The target is a putative bacterial acetyltransferase.

Target sequence: MVEHLPKTLATLKEMKQKIDTVSKEQYQEVVEVWEASVRATHHFLKEEDITYFKPLILNTYLDAVTLRCIKDEDQNIVGFLGVAEGNLEMLFIAPKYRGKRIGKTLLDYAINNLGVTKVDVNEQNEQAVGFYKHCGFEVINRSELDSTGKPYPILHMKLKK

Starting minibinder: EPVLKRVIIEEDALGRRTILDKYNDDHYVLMLTDKNGKVLKERRMNLREFLEWLRTLAGMQQQ

This is the structural model for those sequences.
């Protein structure tokens, strides 16, 4: 079956599935991918929320998680993940590269190699909720407020298997 | 006791700062200070609480 997939798909899969580590020198690039992704998809967030989280992500959050990324042919980071203790802490894809299965490639890696079984998702991020459901996660609980006490409901999801 | 890393998250027009201090891998303190550095409010967090606090933007988009 795989041998009869289009040659182009096999080539793209080979090019797109190289999971790399992230060095500290690349943290600024990672944060820029996060920012671009959030601005494109989290329209419910105020600008001040994004500005609030950016230095925290850059200076503390990235150090607290296991990071992996996928790069394009020019060695630009186009998507990344962050994992801590079985929880998918971060999974962000550059908007230009959406629809190319980079997110699923990263998620499969996280599940199979980093022991991910859980993710928390803003309920208002309907595309992400749909993505995780499609990938085998189910909602097991809901918090009305986020962890900062703001009215951004969180769905707590766990891998079915 | 010593702060390993300090992040100044924001500062308002009155000089009040929101600061996160990391003391170790399991000890974080989020503070609001006045312009003179007096702590007005604080919240201490372990690693789990810290990750949960930041996780609000951990969702992702793709198809």
């Amino acid at each position: 079956m795989v041998e009869h997939l289009p040659k182009t798909l096999a080539t793209l899969k080979e090019m797109k599935q190289k999971i790399d580590t992230v060095s500290k020198e690349q943290y600024q690039e990672v944060v820029e991918v996060w920012e671009a992704s959030v601005r494109a998809t989290h329209h419910f967030l105020k600008e001040e929320d994004i500005t609030y989280f950016k230095p925290l992500i850059l200076n503390t959050y990235l150090d607290a998680v296991t990071l992996r990324c996928i790069k394009d042919e020019d060695q630009n980071i186009v998507g990344f993940l962050g994992v801590a203790e079985g929880n998918l802490e971060m999974l962000f894809i550059a908007p230009k590269y959406r629809g190319k299965r980079i997110g699923k490639t990263l998620l499969d890696y996280a599940i199979n190699n980093l022991g991910v079984t859980k993710v928390d998702v803003n309920e208002q991020n309907e595309q992400a909720v749909g993505f995780y459901k499609h990938c085998g996660f189910e909602v097991i609980n809901r918090s009305e407020l986020d962890s900062t006490g703001k009215p951004y409901p969180i769905l707590h999801m766990k891998l079915k298997k | 006791e010593p702060v390993l890393k300090r992040v100044i998250i924001e500062e308002d027009a009155l000089g009040r700062r929101t600061i996160l201090d990391k003391y170790n891998d399991d000890h974080y303190v989020l503070m609001l200070t006045d312009k003179n550095g007096k702590v007005l409010k604080e919240r201490r967090m372990n690693l789990r609480e810290f990750l949960e606090w930041l996780r609000t933007l951990a969702g992702m988009q793709q198809q």

All structures and binding effects here are computational predictions, with no experimental measurements behind them.

## Mutant 1: A58I

With A58I, the binder's predicted association with the target seems to hold. On the binder's helix, A58 rests against target E89, while isoleucine reaches target I57 and Y61 instead. Those are more natural partners for a greasy side chain, but the exchange brings no clear benefit, so the starting design stays.

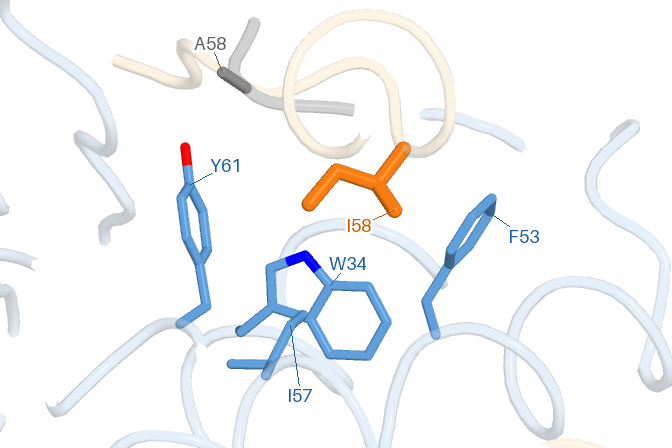
A58I near target W34, F53, I57 and Y61, with the old side chain gray, the new one orange and target residues blue. The close-ups each come from a single predicted structure, whose polar contacts are dashed; some don't hold up in repeat predictions, and the text doesn't count them.

## Mutant 2: A58Y

With A58Y, the binder is predicted to bind about as tightly as the starting design. The tyrosine lies against target L45 and F53, and the pose shifts. The binder's tail picks up target L91, F92 and Y132, while binder L57 loses target W34. The gains and losses may cancel, and A58 is kept.

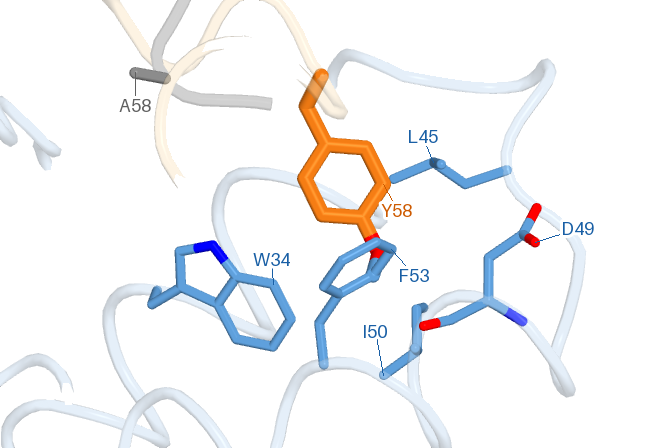
A58Y with target W34, L45, D49, I50 and F53.

## Mutant 3: R48V

Set against the starting design, R48V is judged about equivalent in predicted binding. This helix position gives up its salt bridge to target E85, and valine finds no lasting partner. The binder also repositions, adding hydrogen bonds to target S147 and the backbone of E89, which may compensate. The mutation is not carried forward.

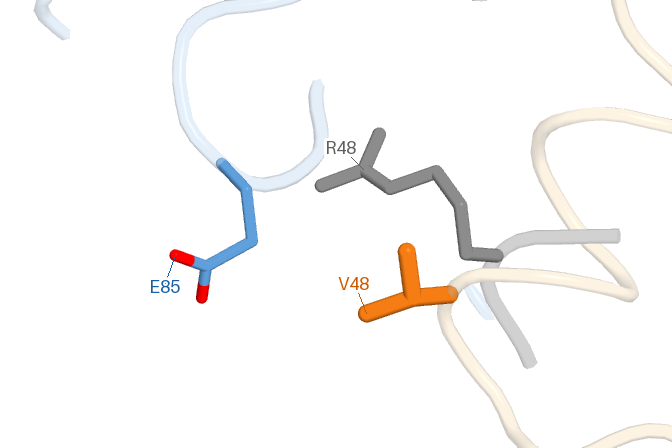
R48V beside target E85.

## Mutant 4: Q62A

With Q62A in place, computed binding stays level. In the binder's C-terminal tail, Q62 only grazes target R98, Q127 and F131, and alanine is just as loosely engaged near target S37, H42 and N125. There seems to be little to lose in this pose, and Q62 stays.

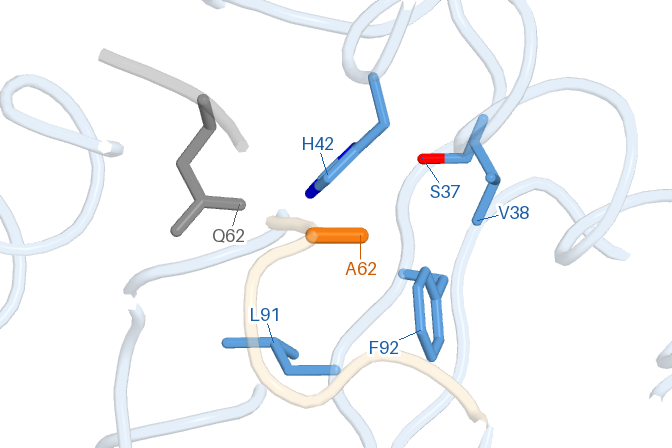
Q62A with target S37, V38, H42, L91 and F92.

## Mutant 5: L54M

The modeled complex suggests that L54M greatly tightens binding, making this the best design so far. From the binder's helix, leucine touches target L56 and Y61. Methionine keeps both and adds target I57, probably because its longer, unbranched chain can follow this hydrophobic surface further.

The pose adjusts too. Binder F50 gains target Y61, binder T56 hydrogen-bonds to target S147, and binder M60 replaces L57 against target W34, while binder A58 leaves target E89. Part of the benefit may come from this reseating.

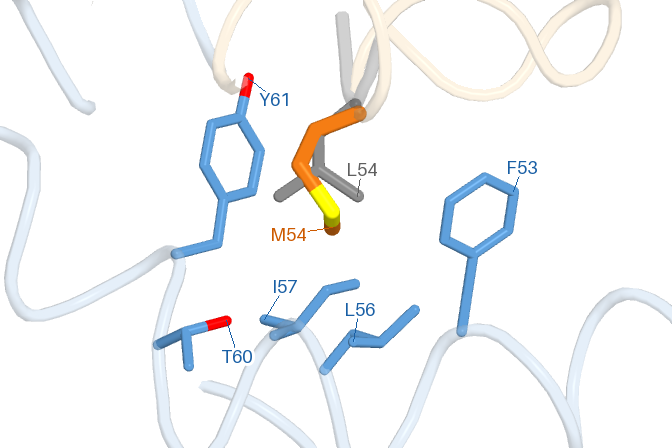
L54M among target F53, L56, I57, T60 and Y61.

## Mutant 6: R55Y

R55Y leaves the binder's predicted hold looser than in the L54M design. On the helix, R55 forms salt bridges with target E89 and D120. Tyrosine lies against target D120 and I154 but offers these acids no positive charge. The pose also moves, taking binder M60 off target W34 and F53, so both changes may contribute.

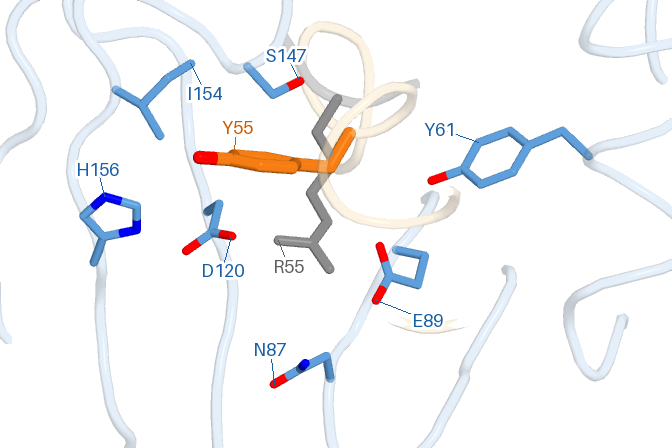
R55Y with target residues including N87, E89, D120 and I154.

## Mutant 7: R55K

With R55K, the modeled association seems to deteriorate. Lysine preserves the salt bridges to target E89 and D120, so charge alone is not enough. It loses arginine's close packing against E89, binder E52 ends up near the like-charged target D120, and binder M60 again leaves target W34 and F53. Side-chain shape probably matters here, and R55 stays.

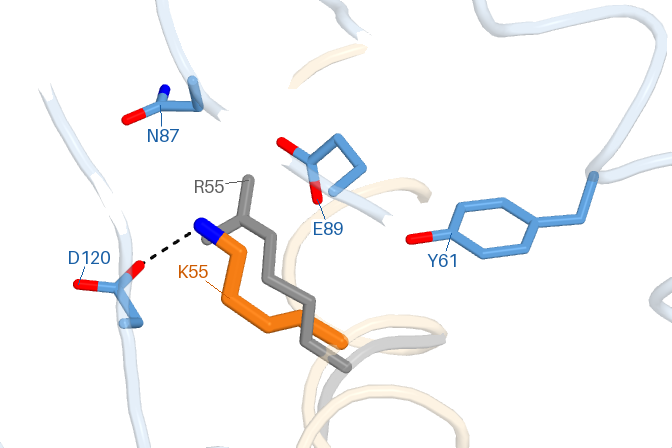
R55K with target Y61, N87, E89 and D120.

## Mutant 8: K5T/I9W/E52K

With K5T/I9W/E52K, the binder is predicted to bind less tightly. On its first strand, T5 keeps target N59 and adds T60, while W9 keeps target Y52 but loses L56. On its helix, E52 only brushes target S147, and lysine has no stable contact. Binder R48 gains a salt bridge to target E85. Losing the hydrophobic contact at position 9 is a plausible cost, but the three effects cannot be separated, and all three mutations are dropped.

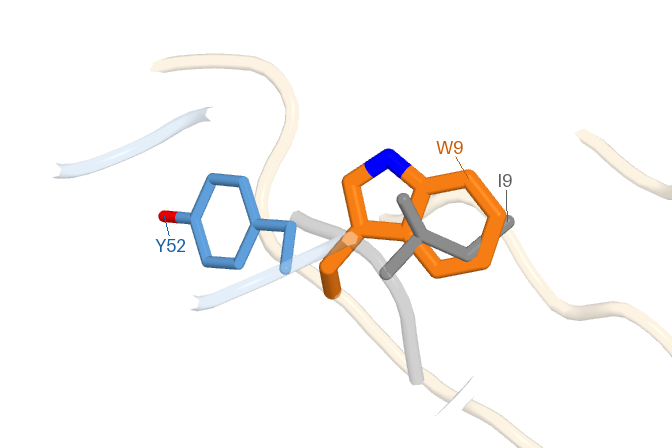
I9W, one of the three mutations, beside target Y52.

## Mutant 9: T18D

Compared with the best design so far, T18D is judged better in predicted binding. On the binder's second strand, threonine hardly reaches target Y52, whereas aspartate sits against it and forms a hydrogen bond. A carboxylate is a good acceptor for a tyrosine hydroxyl, which likely explains the gain. T18D is carried forward with L54M.

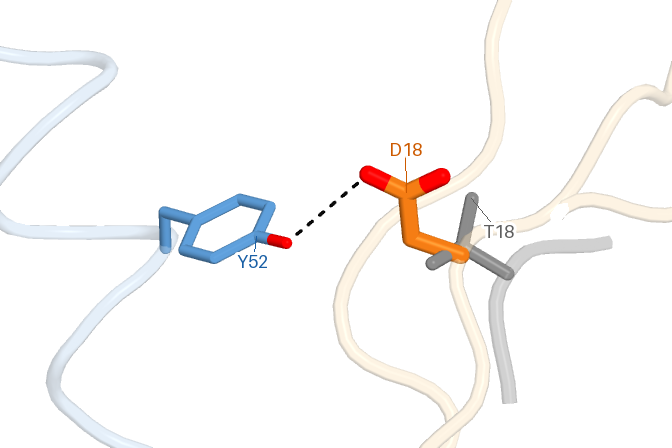
T18D beside target Y52.

## Mutant 10: Q63A

With Q63A in place, predicted binding stays level. The binder's last residue leans on target F131 as either glutamine or alanine, suggesting that the amide adds little next to this aromatic ring. The T18D/L54M design remains the best so far.

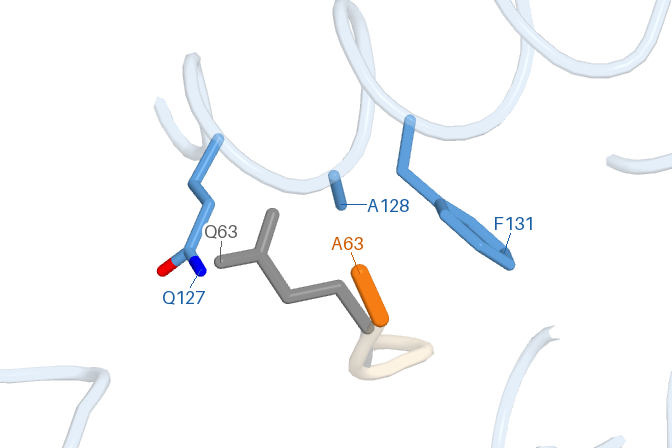
Q63A with target Q127, A128 and F131.

## Mutant 11: F50S

Modeling suggests that F50S greatly loosens binding. On the binder's helix, F50 covers target T60 and Y61, a job that a small polar serine is poorly suited to. The mutant cannot be placed reliably on the target, so its contacts are unknown and lost packing is only the likely explanation. F50 stays.

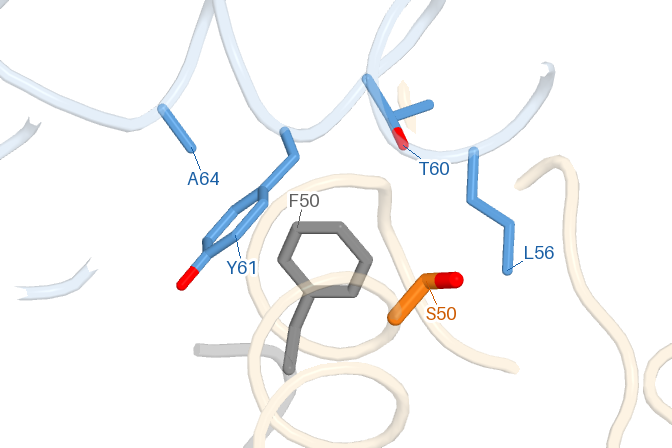
F50S laid onto the earlier design's pose, with target L56, T60, Y61 and A64.

## Mutant 12: Q62A

Q62A, now in the T18D/L54M background, leaves the predicted hold about as it was. This time Q62 is well engaged, hydrogen-bonding to target S37 and T41, touching target F92, and bonding through its backbone to target L91 and Y132. Alanine simply rests on target F131, and binder Q61 loses its hydrogen bonds to the target backbone. The contacts do not explain why this costs so little. Q62 is kept.

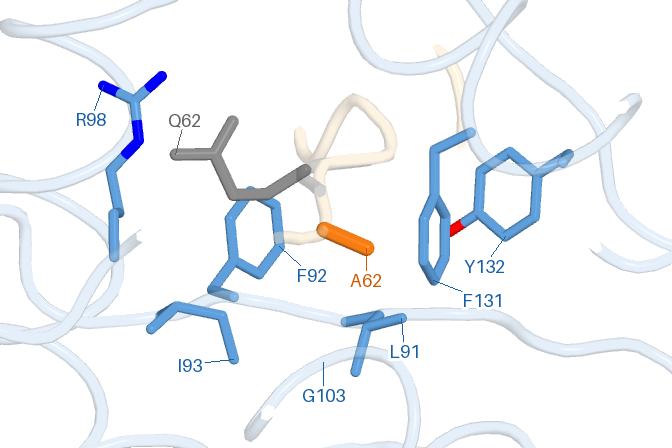
Q62A with target residues including L91, F92, F131 and Y132.

## Mutant 13: I9L

With I9L, the computed association seems to deteriorate. Both side chains touch target Y52 and L56, so the local contacts give no reason. Beta-branched isoleucine generally suits a strand better, and the binder's tail loses contacts with target L88, E89 and F92, but either explanation is tentative. I9 stays.

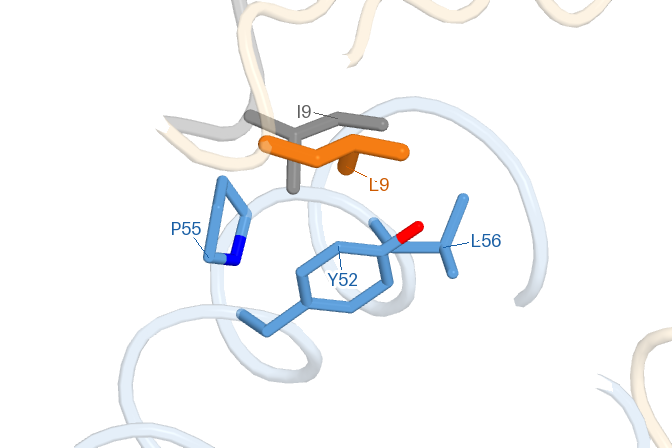
I9L with target Y52, P55 and L56.

## Mutant 14: V7Q

With V7Q, the binder is predicted to bind far less tightly. On the first strand, valine fits against target P55 and N59. Glutamine keeps N59, reaches target L56 and hydrogen-bonds to target T60, but leaves P55. Even with another hydrogen bond, from binder K5 to the backbone of target N59, this apparently cannot replace a compact nonpolar fit, perhaps because burying an amide means stripping away its water.

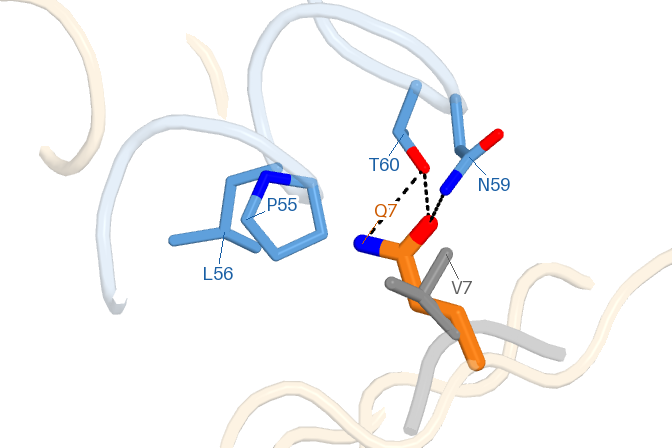
V7Q with target P55, L56, N59 and T60.

## Mutant 15: G59F

Against the best design so far, G59F is judged worse in predicted binding. Just past the binder's helix, G59 makes a backbone hydrogen bond to target N122. Phenylalanine trades that for packing against target H42 and N122. Elsewhere the binder gains contacts with target F53 and S147 but loses others with A84, Y61 and L88. The loop may need glycine's flexibility, and G59 is kept.

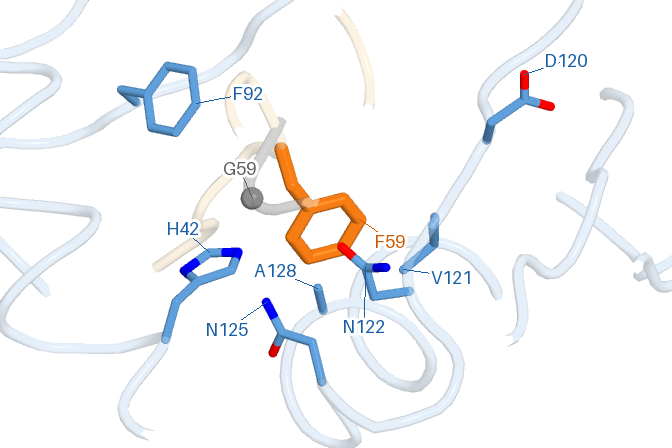
G59F with target residues including H42, F92, N122 and N125.

## Mutant 16: L57G

With L57G in place, predicted binding rises. Near the end of the binder's helix, leucine touches target F53 and S147, while glycine makes a backbone hydrogen bond to S147. Binder M54 now reaches target F53 and I57, and binder R55 settles against target D120, although the tail loses some hydrogen bonds. Removing the bulky side chain may let its neighbors seat better. L57G joins T18D/L54M.

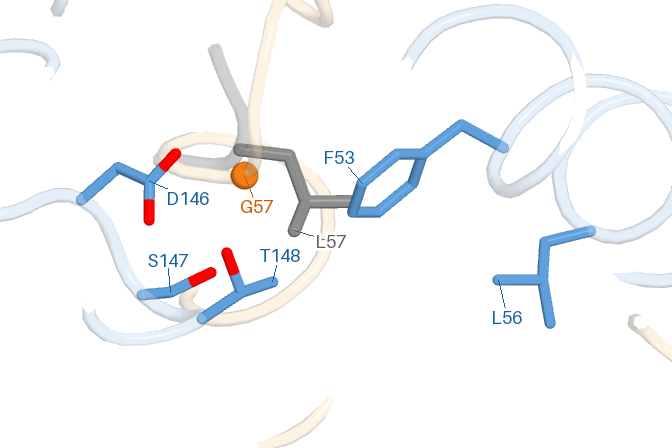
L57G with target F53, L56, D146, S147 and T148.

## Mutant 17: V7W

The modeled complex suggests that V7W loosens binding relative to T18D/L54M/L57G. Tryptophan lies on target N59 and T60 rather than P55. Despite some new contacts elsewhere, binder L20 loses target T60 and binder F50 loses target Y61. Both glutamine and tryptophan give up the proline, so this site probably prefers a small hydrophobic residue.

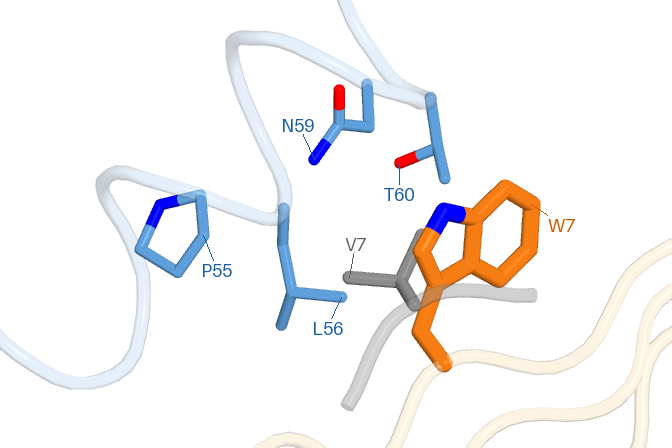
V7W with target P55, L56, N59 and T60.

## Mutant 18: F50K

F50K leaves the binder's predicted hold much looser. Lysine hydrogen-bonds to both the side chain and backbone of target T60, but the contact with target Y61 disappears, as does the bond from binder G57 to target S147. Taken with F50S, this suggests that polar groups are a poor substitute for the ring's broad nonpolar face. F50 stays.

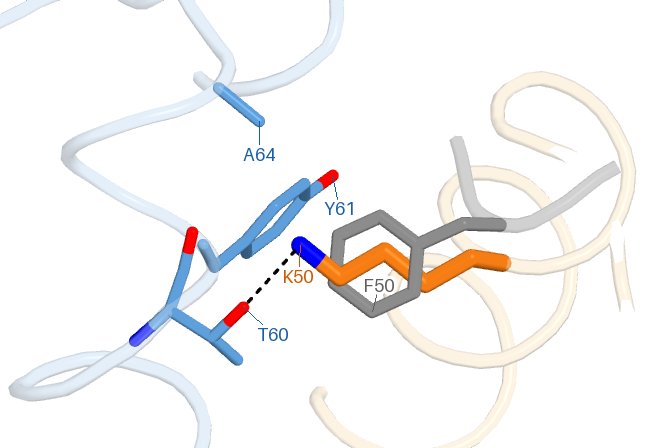
F50K with target T60, Y61 and A64.

## Mutant 19: L47R/R55Q/Q63F

With L47R/R55Q/Q63F, the predicted association seems to improve, and all three are kept. On the helix, L47 only skims target A64 and E85, whereas arginine hydrogen-bonds to the A64 backbone and forms a salt bridge with E85. Binder Q55 gives up the salt bridges to target E89 and D120 for a hydrogen bond to E89.

At the tail's end, F63 turns glancing contacts into packing against target L91, I93, A128, F131 and Y132, a hydrophobic pocket well suited to a ring, and its backbone bonds to target Q127. Binder M60 also gains target D120 and V121. No single mutation can take the credit, and R55Q could be a cost that the others cover.

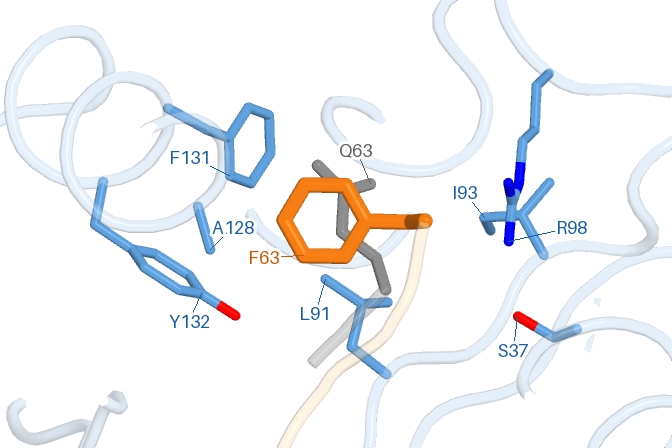
Q63F with target residues including L91, I93, A128, F131 and Y132.

## What the predictions favor

The best design overall is T18D/L47R/L54M/R55Q/L57G/Q63F, with far better predicted binding than the start.

Final sequence: EPVLKRVIIEEDALGRRDILDKYNDDHYVLMLTDKNGKVLKERRMNRREFLEWMQTGAGMQQF

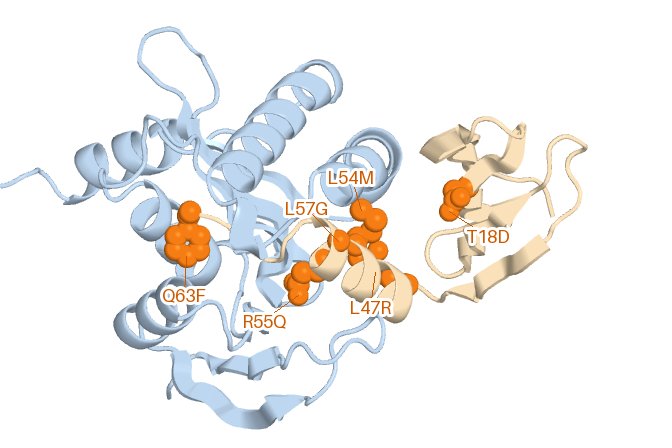
The final complex, with the target pale blue, the binder pale orange and side chains that differ from the start as orange spheres.

The predictions favor a closely fitted hydrophobic face against the target's helical stretch from Y52 to Y61. On the binder, that means a compact valine at 7, isoleucine at 9, phenylalanine at 50 and a flexible methionine at 54, with L20, L51 and W53 completing the surface. Glycine is favored at binder positions 57 and 59, where bulk may interfere with seating.

Around that face, the predictions favor well-matched polar groups, most clearly binder D18 against target Y52. Binder R47 at target E85, binder Q55 at target E89 and binder F63 in the pocket by target F131 are supported only as a set.

The changes to avoid are polar residues at binder position 50, larger side chains at 7, leucine at 9, and tyrosine or lysine at 55. Extra bulk at 58 and alanine at 62 or 63 make little difference. New hydrogen bonds do not rescue predicted binding when they come at the expense of the nonpolar fit at 7 or 50.